# Minibinder design against a SKP1-like protein from the PACMAD clade

Target sequence: MAAADSCDGISTSGGGWEKTVTLVSSDDARFEVREAAASLSQTVRRMIRAGGDGGIPLPKVDARTLSTVLEYCNKHAAVPAPAPESSSAEAAAVDLEWFDKELMHVDLATLCSLIRAADYLEVAGLLDLTCKTVADMIKSKTAEEIRQMFGIQNDFTPEEEEQLSRENAGVFE

Starting binder: GSSSSLSRKEEIRLAAKYLRLLPEAAEEGDDEKTDEFSERLMNIIDNSENLSPDQKEMFFIMIFVIVRSYSR

Modelled complex:
């Protein structure tokens, strides 16, 4: 994926004992992922348990979408370290919420791709997150903004647009 | 024969209307309205001759999303 000049060395230096799996996107990009992170996908988890630990094909997810799914999975994978203080658990929860919020700063087409991927891969947390993000976007939009979100060509006259806006006034407040 | 010959602009207007109404019905827990608005919207989208398959898919995803995210 990345050039071989720096990222490969970095990704192997910190995890000599961590088990990884290789995932292969629909466009043949290869991703080496910690097994704990990959196992947030129930689809991938089942393939790992069936003896697939290298070159697990994911024919329904392209590299761009898979990269984003794996960002989510890497961040959300549990680190087995029991915290004796509840205040550090609260700080971790806030950090995770901020991460999710930033991850969702993408366009609608990307969100739809993530929804399809999260459904196929059975990453329940990501599916819930992306669906809520899209729902909130729709609730906050005017009719014209909804048309723009779907890429529908606007050939309404100015008078038709004004009438449509009046019919939908206050809709997404 | 109310919906058999909708123009593209009428389809967009009706779809926008139900997309506006659906989240409110789902959030209020009004299952009867949620089902009605979902069904009407899905029928408009499914029968449209003016939307590409990609656009139809995006609309179906929107309906799924709204019902999932606001319903209990």
């Amino acid at each position: 994926m990345a050039a071989a000049d720096s990222c490969d060395g970095i990704s192997t230096s910190g995890g000599g004992w961590e088990k990884t799996v290789t995932l292969v996107s629909s466009d043949d990009a290869r991703f080496e992922v910690r097994e704990a992170a990959a196992s947030l996908s129930q689809t991938v988890r089942r393939m790992i348990r069936a003896g697939g630990d290298g070159g697990i094909p994911l024919p329904k997810v392209d590299a761009r979408t898979l990269s984003t799914v794996l960002e989510y999975c890497n961040k959300h994978a549990a680190v087995p370290a029991p915290a004796p203080e509840s205040s550090s658990a609260e700080a971790a929860a806030v950090d995770l919420e901020w991460f999710d919020k930033e991850l969702m700063h993408v366009d609608l087409a990307t969100l739809c791709s993530l929804i399809r991927a999260a459904d196929y891969l059975e990453v329940a947390g990501l599916l819930d997150l992306t669906c809520k993000t899209v729902a909130d976007m729709i609730k906050s939009k005017t009719a014209e903004e909804i048309r723009q979100m779907f890429g529908i060509q606007n050939d309404f006259t100015p008078e038709e647009e004004e009438q449509l806006s009046r019919e939908n006034a206050g809709v997404f407040e | 024969g109310s919906s058999s010959s909708l123009s593209r602009k009428e389809e967009i207007r009706l779809a926008a209307k139900y997309l506006r109404l659906l989240p409110e019905a789902a959030e209020e827990g009004d299952d009867e309205k949620t089902d009605e608005f979902s069904e009407r919207l899905m029928n408009i989208i499914d029968n449209s001759e003016n939307l590409s398959p990609d656009q139809k898919e995006m609309f179906f995803i929107m309906i799924f999303v709204i019902v999932r995210s606001y319903s209990r």

All structures here are predicted, and every statement about binding is inferred from them, not measured.

## 1. R68→Y

R68→Y likely leaves complex formation unaffected relative to the starting binder, which serves as the reference until a variant improves on it. In binder helix 3, R68 lies against target L127 and C131 and forms a salt bridge with D128. Tyrosine touches all three and hydrogen-bonds to D128, while binder R72 picks up the salt bridge. The exchange appears even, and the mutation is not kept.

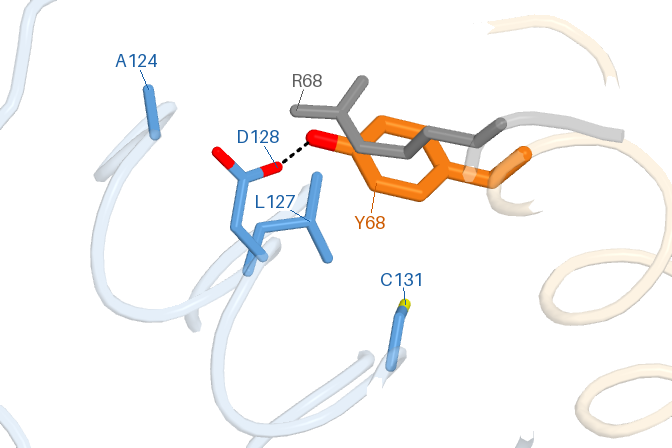
R68→Y beside target L127, D128 and C131, with the old side chain in gray, the new one in orange and target residues in blue. Throughout, dashed lines are the polar contacts of just the one model drawn; a bond that most other predictions lack is treated as absent in the text.

## 2. V65→A

Introduced into the reference, V65→A produces a large predicted gain in binding. Valine in helix 3 meets target C131, V134 and A135, whereas alanine reaches only C131 and V134. Contacts form elsewhere: binder I66 with target A135, and, from helix 1, R20 with target I146 and P23 with target K139. Trimming the branched side chain may let the whole binder settle more closely. This variant becomes the reference.

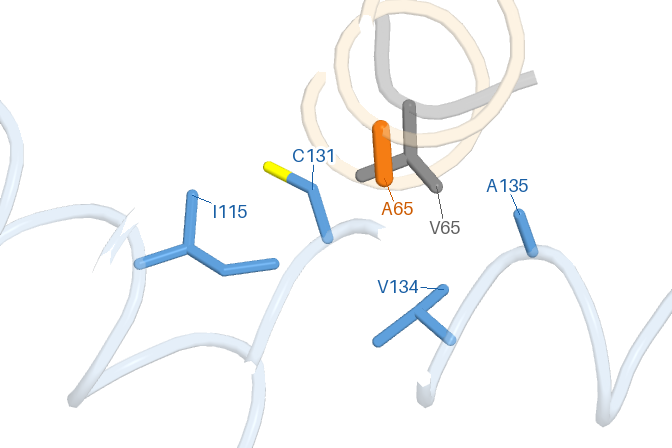
V65→A among target I115, C131, V134 and A135.

## 3. I12→V

The I12→V variant probably binds the target about as well as the reference. Both side chains reach from helix 1 to target R147 and F150, so isoleucine's extra carbon seems dispensable. I12 stays.

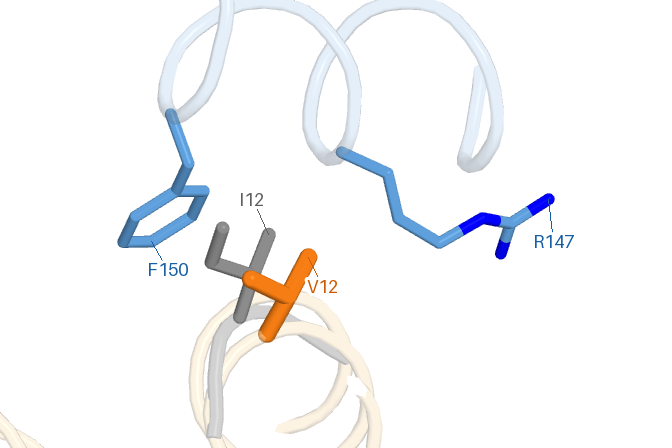
I12→V near target R147 and F150, with the old binder overlaid on the new pose.

## 4. R8→K + L19→R

The sequence containing R8→K + L19→R is predicted to bind more loosely. Both positions lie in helix 1. R8 has no consistent partner, while K8 hydrogen-bonds to the target Q153 backbone and pairs with D155. L19 rests against hydrophobic target I138, I146 and F150, of which R19 retains only I146. Binder R20 shifts from target I146 to F172, and binder P23 and E27 lose target K139.

Putting a charge against a nonpolar patch is a plausible cause, though neither mutation is tested alone. Both are dropped.

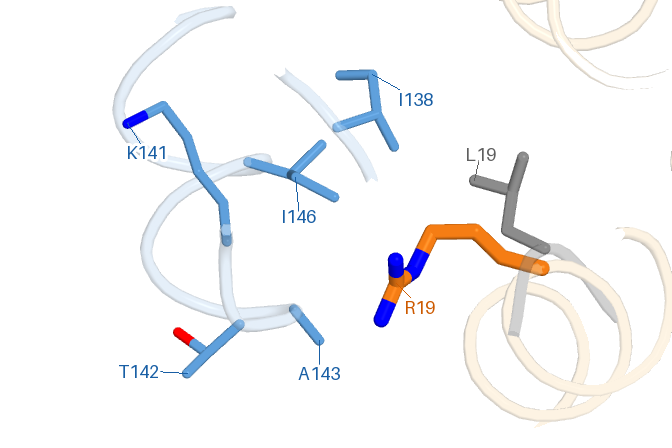
L19→R near target I138, K141 and I146, with the old binder overlaid on the new pose.

## 5. A65→L

A65→L likely disfavors complex formation, and strongly. Alanine in helix 3 sits against target C131 and V134, but the leucine variant cannot be placed reliably on the target, so its contacts are unknown. Alanine outperforms both valine and leucine, which suggests that there is very little room here. A65 stays.

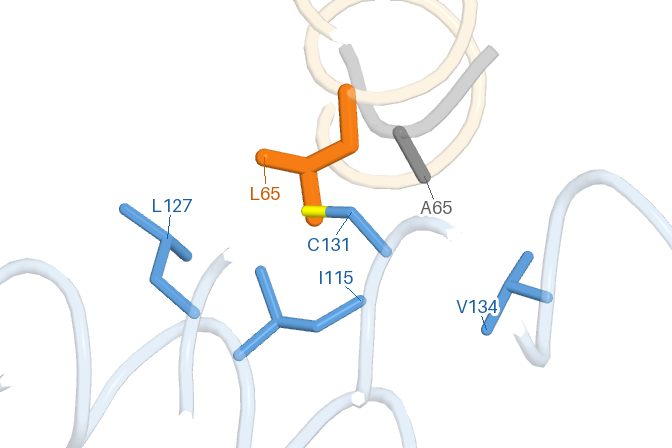
A65→L near target I115, C131 and V134, with the variant overlaid on the earlier design's pose.

## 6. K9→E

In the reference, K9→E produces no net change in predicted binding. Lysine and glutamate both lean from helix 1 onto target F156. That contact may depend on the side chain's aliphatic stem more than on its charge. The mutation is set aside.

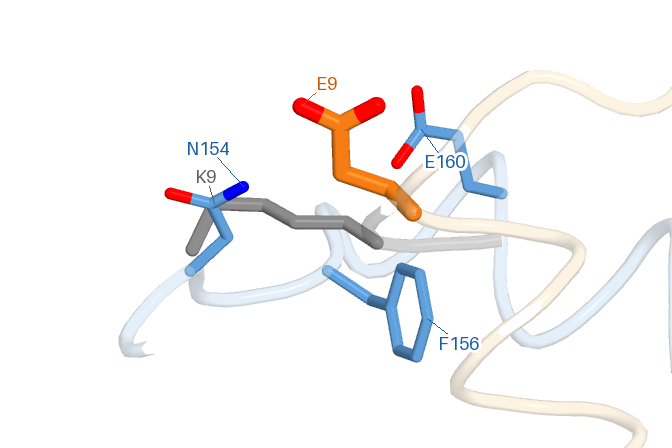
K9→E near target N154, F156 and E160, with the old binder overlaid on the new pose.

## 7. R13→L

The R13→L variant and the reference probably bind about equally. R13, in helix 1, makes no lasting contact, while leucine finds a hydrophobic partner in target L164. Binder K9 also reaches target E160, but binder P23 loses target K139. The rearrangement brings no clear advantage, and R13 stays.

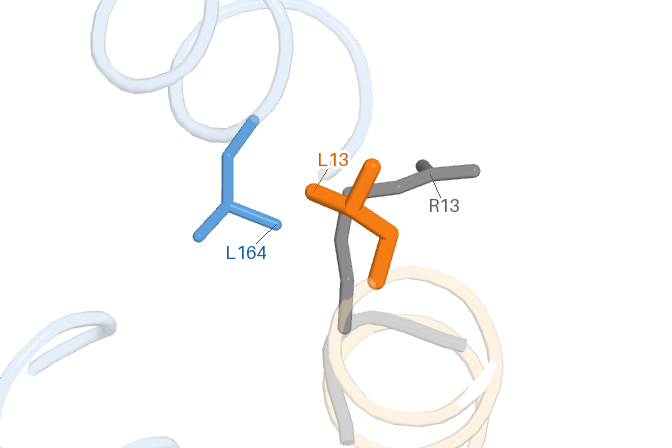
R13→L beside target L164, with the old binder overlaid on the new pose.

## 8. R20→A

The sequence containing R20→A is expected to bind with unchanged tightness. From helix 1, arginine hydrogen-bonds to the target K141 backbone and lies along I146. Alanine gives up both and touches target A143 instead, so the arginine's contacts seem to add little overall. The reference stands.

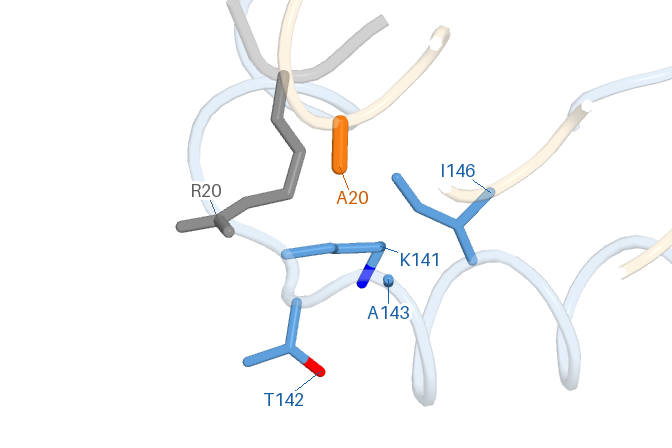
R20→A near target K141, A143 and I146.

## 9. R68→Y

R68→Y, now in the A65 background, likely favors complex formation. As in step 1, the helix 3 tyrosine lies across target L127, D128 and C131, replacing the D128 salt bridge with a hydrogen bond. Binder P23 loses target K139, and binder Y70 loses target A135 and D136.

The local contacts do not explain why the two steps differ. Possibly the smaller residue at position 65, about one turn away, lets the ring seat better. A mutation that is neutral in one background can help in another, and this variant becomes the reference.

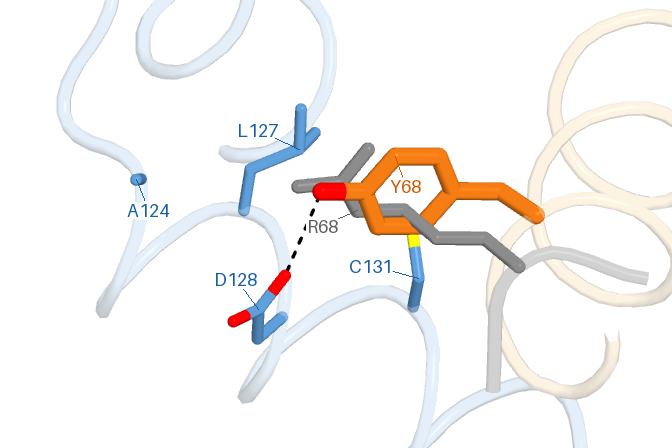
R68→Y beside target A124, L127, D128 and C131.

## 10. R72→E

Added to the reference, R72→E produces no net change in predicted binding. At the binder's nonhelical C-terminus, a salt bridge with target D128 gives way to a close approach of like charges. Binder M62 also loses target I138. A flexible, solvated chain end may soften the repulsion. R72 stays.

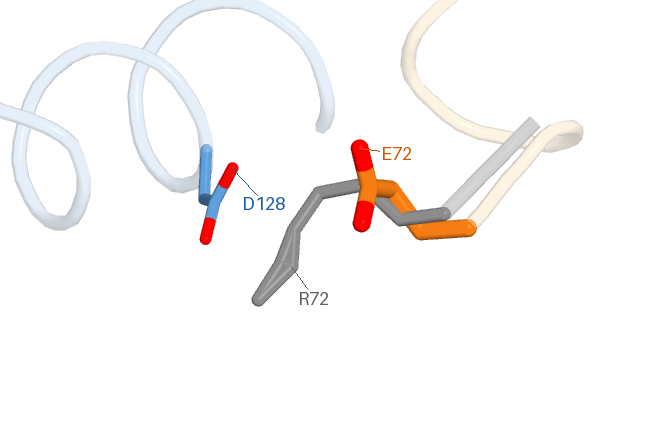
R72→E beside target D128.

## 11. R20→H

The R20→H variant probably matches the reference in binding. Histidine keeps the helix 1 contact that arginine makes with target I146 and hydrogen-bonds to the K141 backbone, while binder P23 regains target K139. As with alanine, changed contacts here do not translate into a gain, and the mutation is not kept.

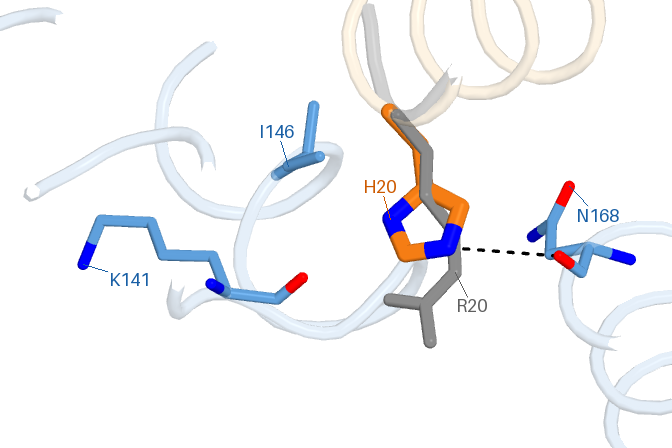
R20→H near target K141 and I146, with the old binder overlaid on the new pose.

## 12. R20→K + Q55→E

The sequence containing R20→K + Q55→E is predicted to bind more tightly. Where R20 in helix 1 touches only target I146, lysine lies along K141, A143 and I146 and hydrogen-bonds to the backbones of I138, K139 and K141. Its ammonium group is well suited to the carbonyls exposed where a helix ends.

In helix 3, Q55 only grazes target I152, whereas E55 rests against F150. Binder R8 gains a hydrogen bond to the target F150 backbone, and binder K9 gains contact with target I152 and a hydrogen bond to the N154 backbone. The benefit cannot be assigned to either mutation alone. Both enter the reference.

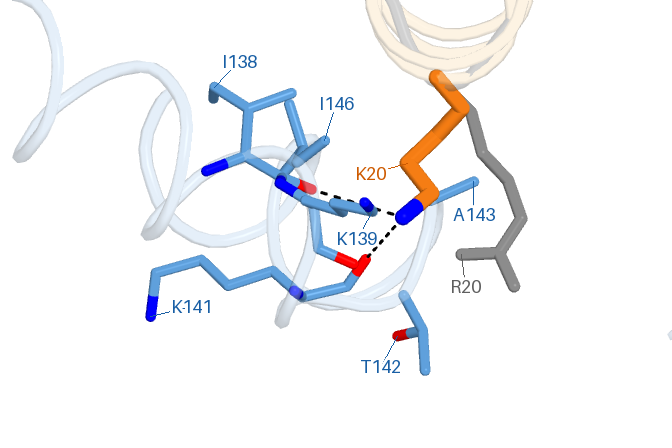
R20→K near target I138, K139, K141, A143 and I146, with the old binder overlaid on the new pose.

## 13. I61→T

I61→T likely leaves complex formation unaffected. Isoleucine in helix 3 contacts target C112, I115 and R116. Threonine keeps C112 and I115 and hydrogen-bonds to R116, perhaps compensating for its smaller nonpolar surface. Binder Y18 and S69 gain target F172 and C131, respectively, while binder L19 and M62 lose target I146 and I138. I61 stays.

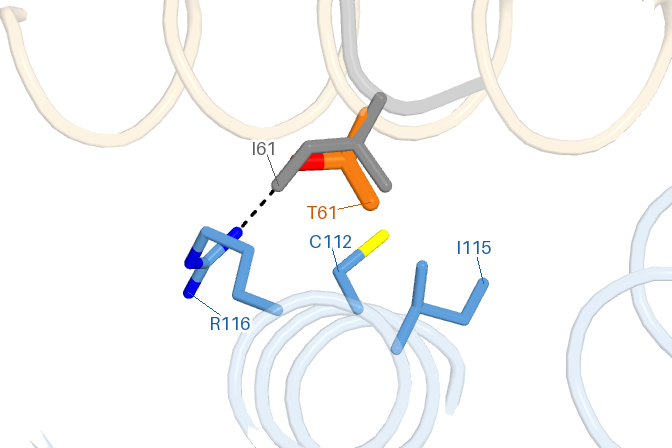
I61→T beside target C112, I115 and R116.

## 14. E10→Q

Placed in the reference, E10→Q produces no net change in computed binding. E10, in helix 1, just brushes target F156, while the uncharged glutamine meets L164. Binder L14 gains target N168, and binder E57 loses its close packing with target R116. These shifts appear peripheral, and E10 stays.

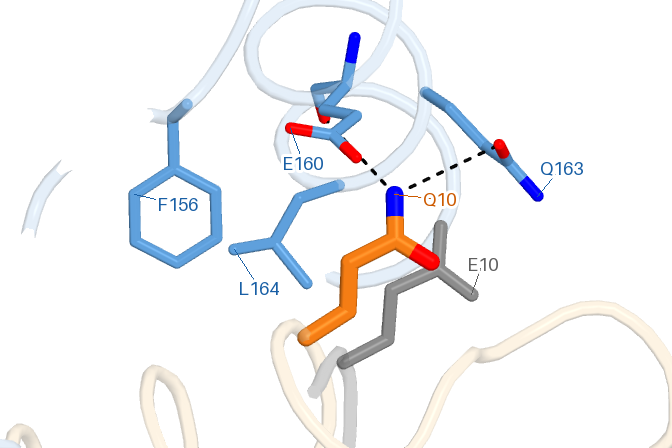
E10→Q near target F156, E160 and L164.

## 15. E57→D + I61→L

The E57→D + I61→L variant probably binds about as well as the reference. In helix 3, E57 forms a salt bridge with target R116, which the shorter aspartate scarcely reaches. Leucine keeps target C112 but loses isoleucine's contacts with I115 and R116. The sparser contacts carry no evident cost, suggesting a tolerant patch. Neither mutation is kept.

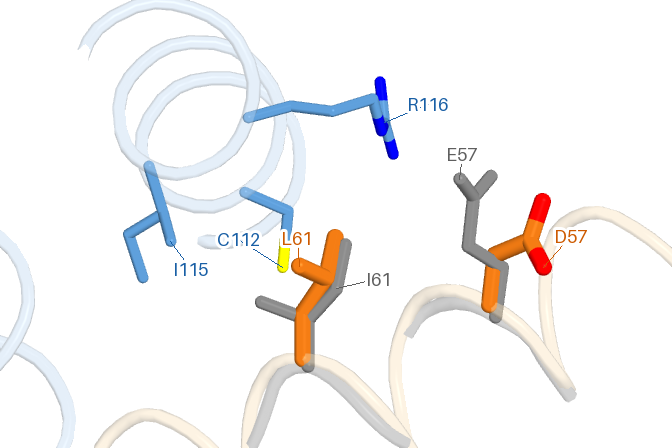
E57→D + I61→L beside target C112, I115 and R116.

## 16. D54→E

The sequence containing D54→E is expected to bind with unchanged tightness. Neither acidic side chain engages the target consistently from this helix 3 position, so the extra length presumably has nothing to act on. D54 stays.

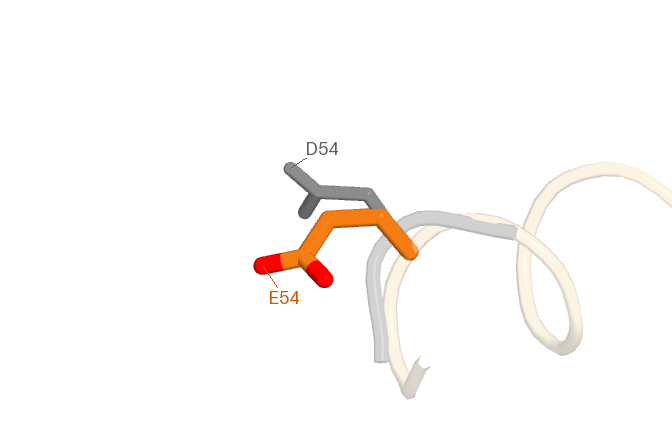
D54→E, with no target residue close enough to be drawn.

## 17. K9→M

K9→M likely disfavors complex formation. In this reference, the helix 1 lysine lies against target I152, D155 and F156 and hydrogen-bonds to the N154 backbone. Methionine holds none of these. Binder I12 also loses target F150, and binder R13 loses target F156 and L164.

Glutamate is tolerated in step 6, when K9 touches only F156. The position may therefore need polarity rather than positive charge, or may matter more once it engages this loop. K9 stays.

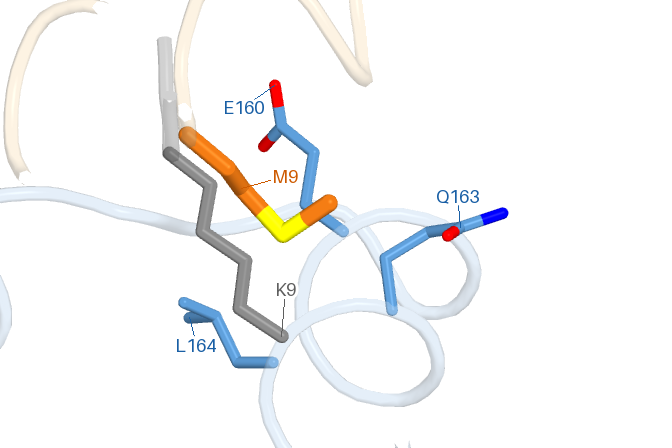
K9→M near target E160, Q163 and L164, with the old binder overlaid on the new pose.

## 18. F37→I

Introduced into the reference, F37→I produces no net change in predicted binding. Position 37 is in helix 2, and neither hydrophobic side chain has a regular partner on the target. Binder S69 gains target C131, while binder E57 and M62 lose packing with target R116 and I138, presumably through small indirect shifts. F37 stays.

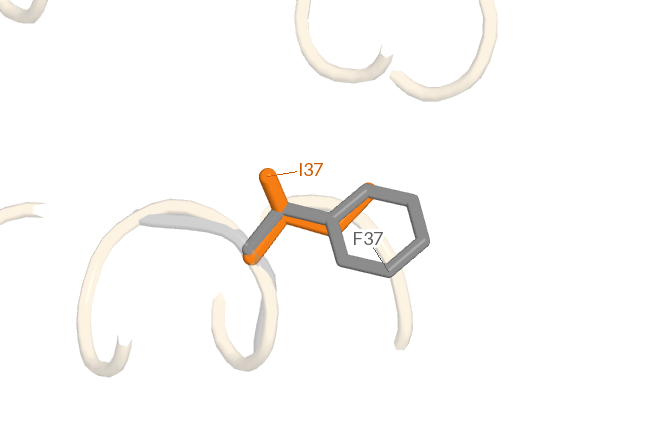
F37→I, with no target residue close enough to be drawn.

## Final design and what the predictions favor

The best design is the step 12 variant, carrying R20→K + Q55→E + V65→A + R68→Y. Its interface is modelled with confidence, and it is predicted to bind far better than the starting binder.

Final binder: GSSSSLSRKEEIRLAAKYLKLLPEAAEEGDDEKTDEFSERLMNIIDNSENLSPDEKEMFFIMIFAIVYSYSR

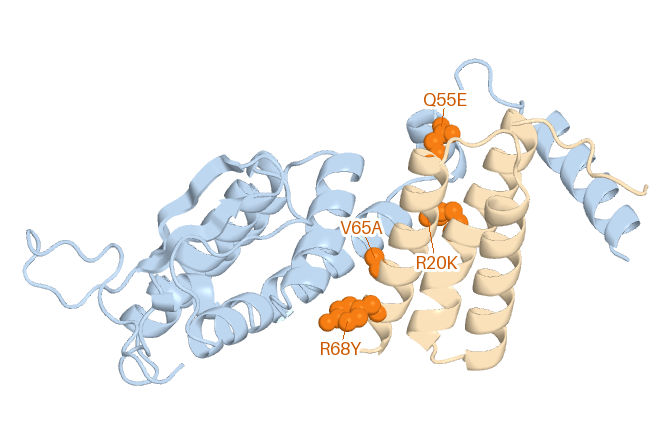
The final complex, with the target in pale blue, the binder in pale orange and side chains that differ from the start as orange spheres.

The predictions favor a hydrophobic face on binder helix 3. M58, F59, M62, F64 and I66, none of them mutated here, together cover target L108, C112, I115, C131, V134, I138 and F150. Position 65 does best with a small alanine against target C131 and V134. With that alanine present, tyrosine at 68 is favored beside target L127 and D128.

On helix 1, the models favor nonpolar side chains at 12 and 19, facing target F150, I138 and I146. Lysine at 9 suits the target loop from I152 to F156. Lysine at 20 reaches the target backbone from I138 to K141, although its benefit is seen only together with E55.

Binder positions 10, 13, 37, 54, 57, 61 and 72 tolerate the substitutions tried, even where a salt bridge is lost. The changes to avoid are bulk at 65, methionine at 9 and, less certainly because it is tested only in a pair, arginine at 19.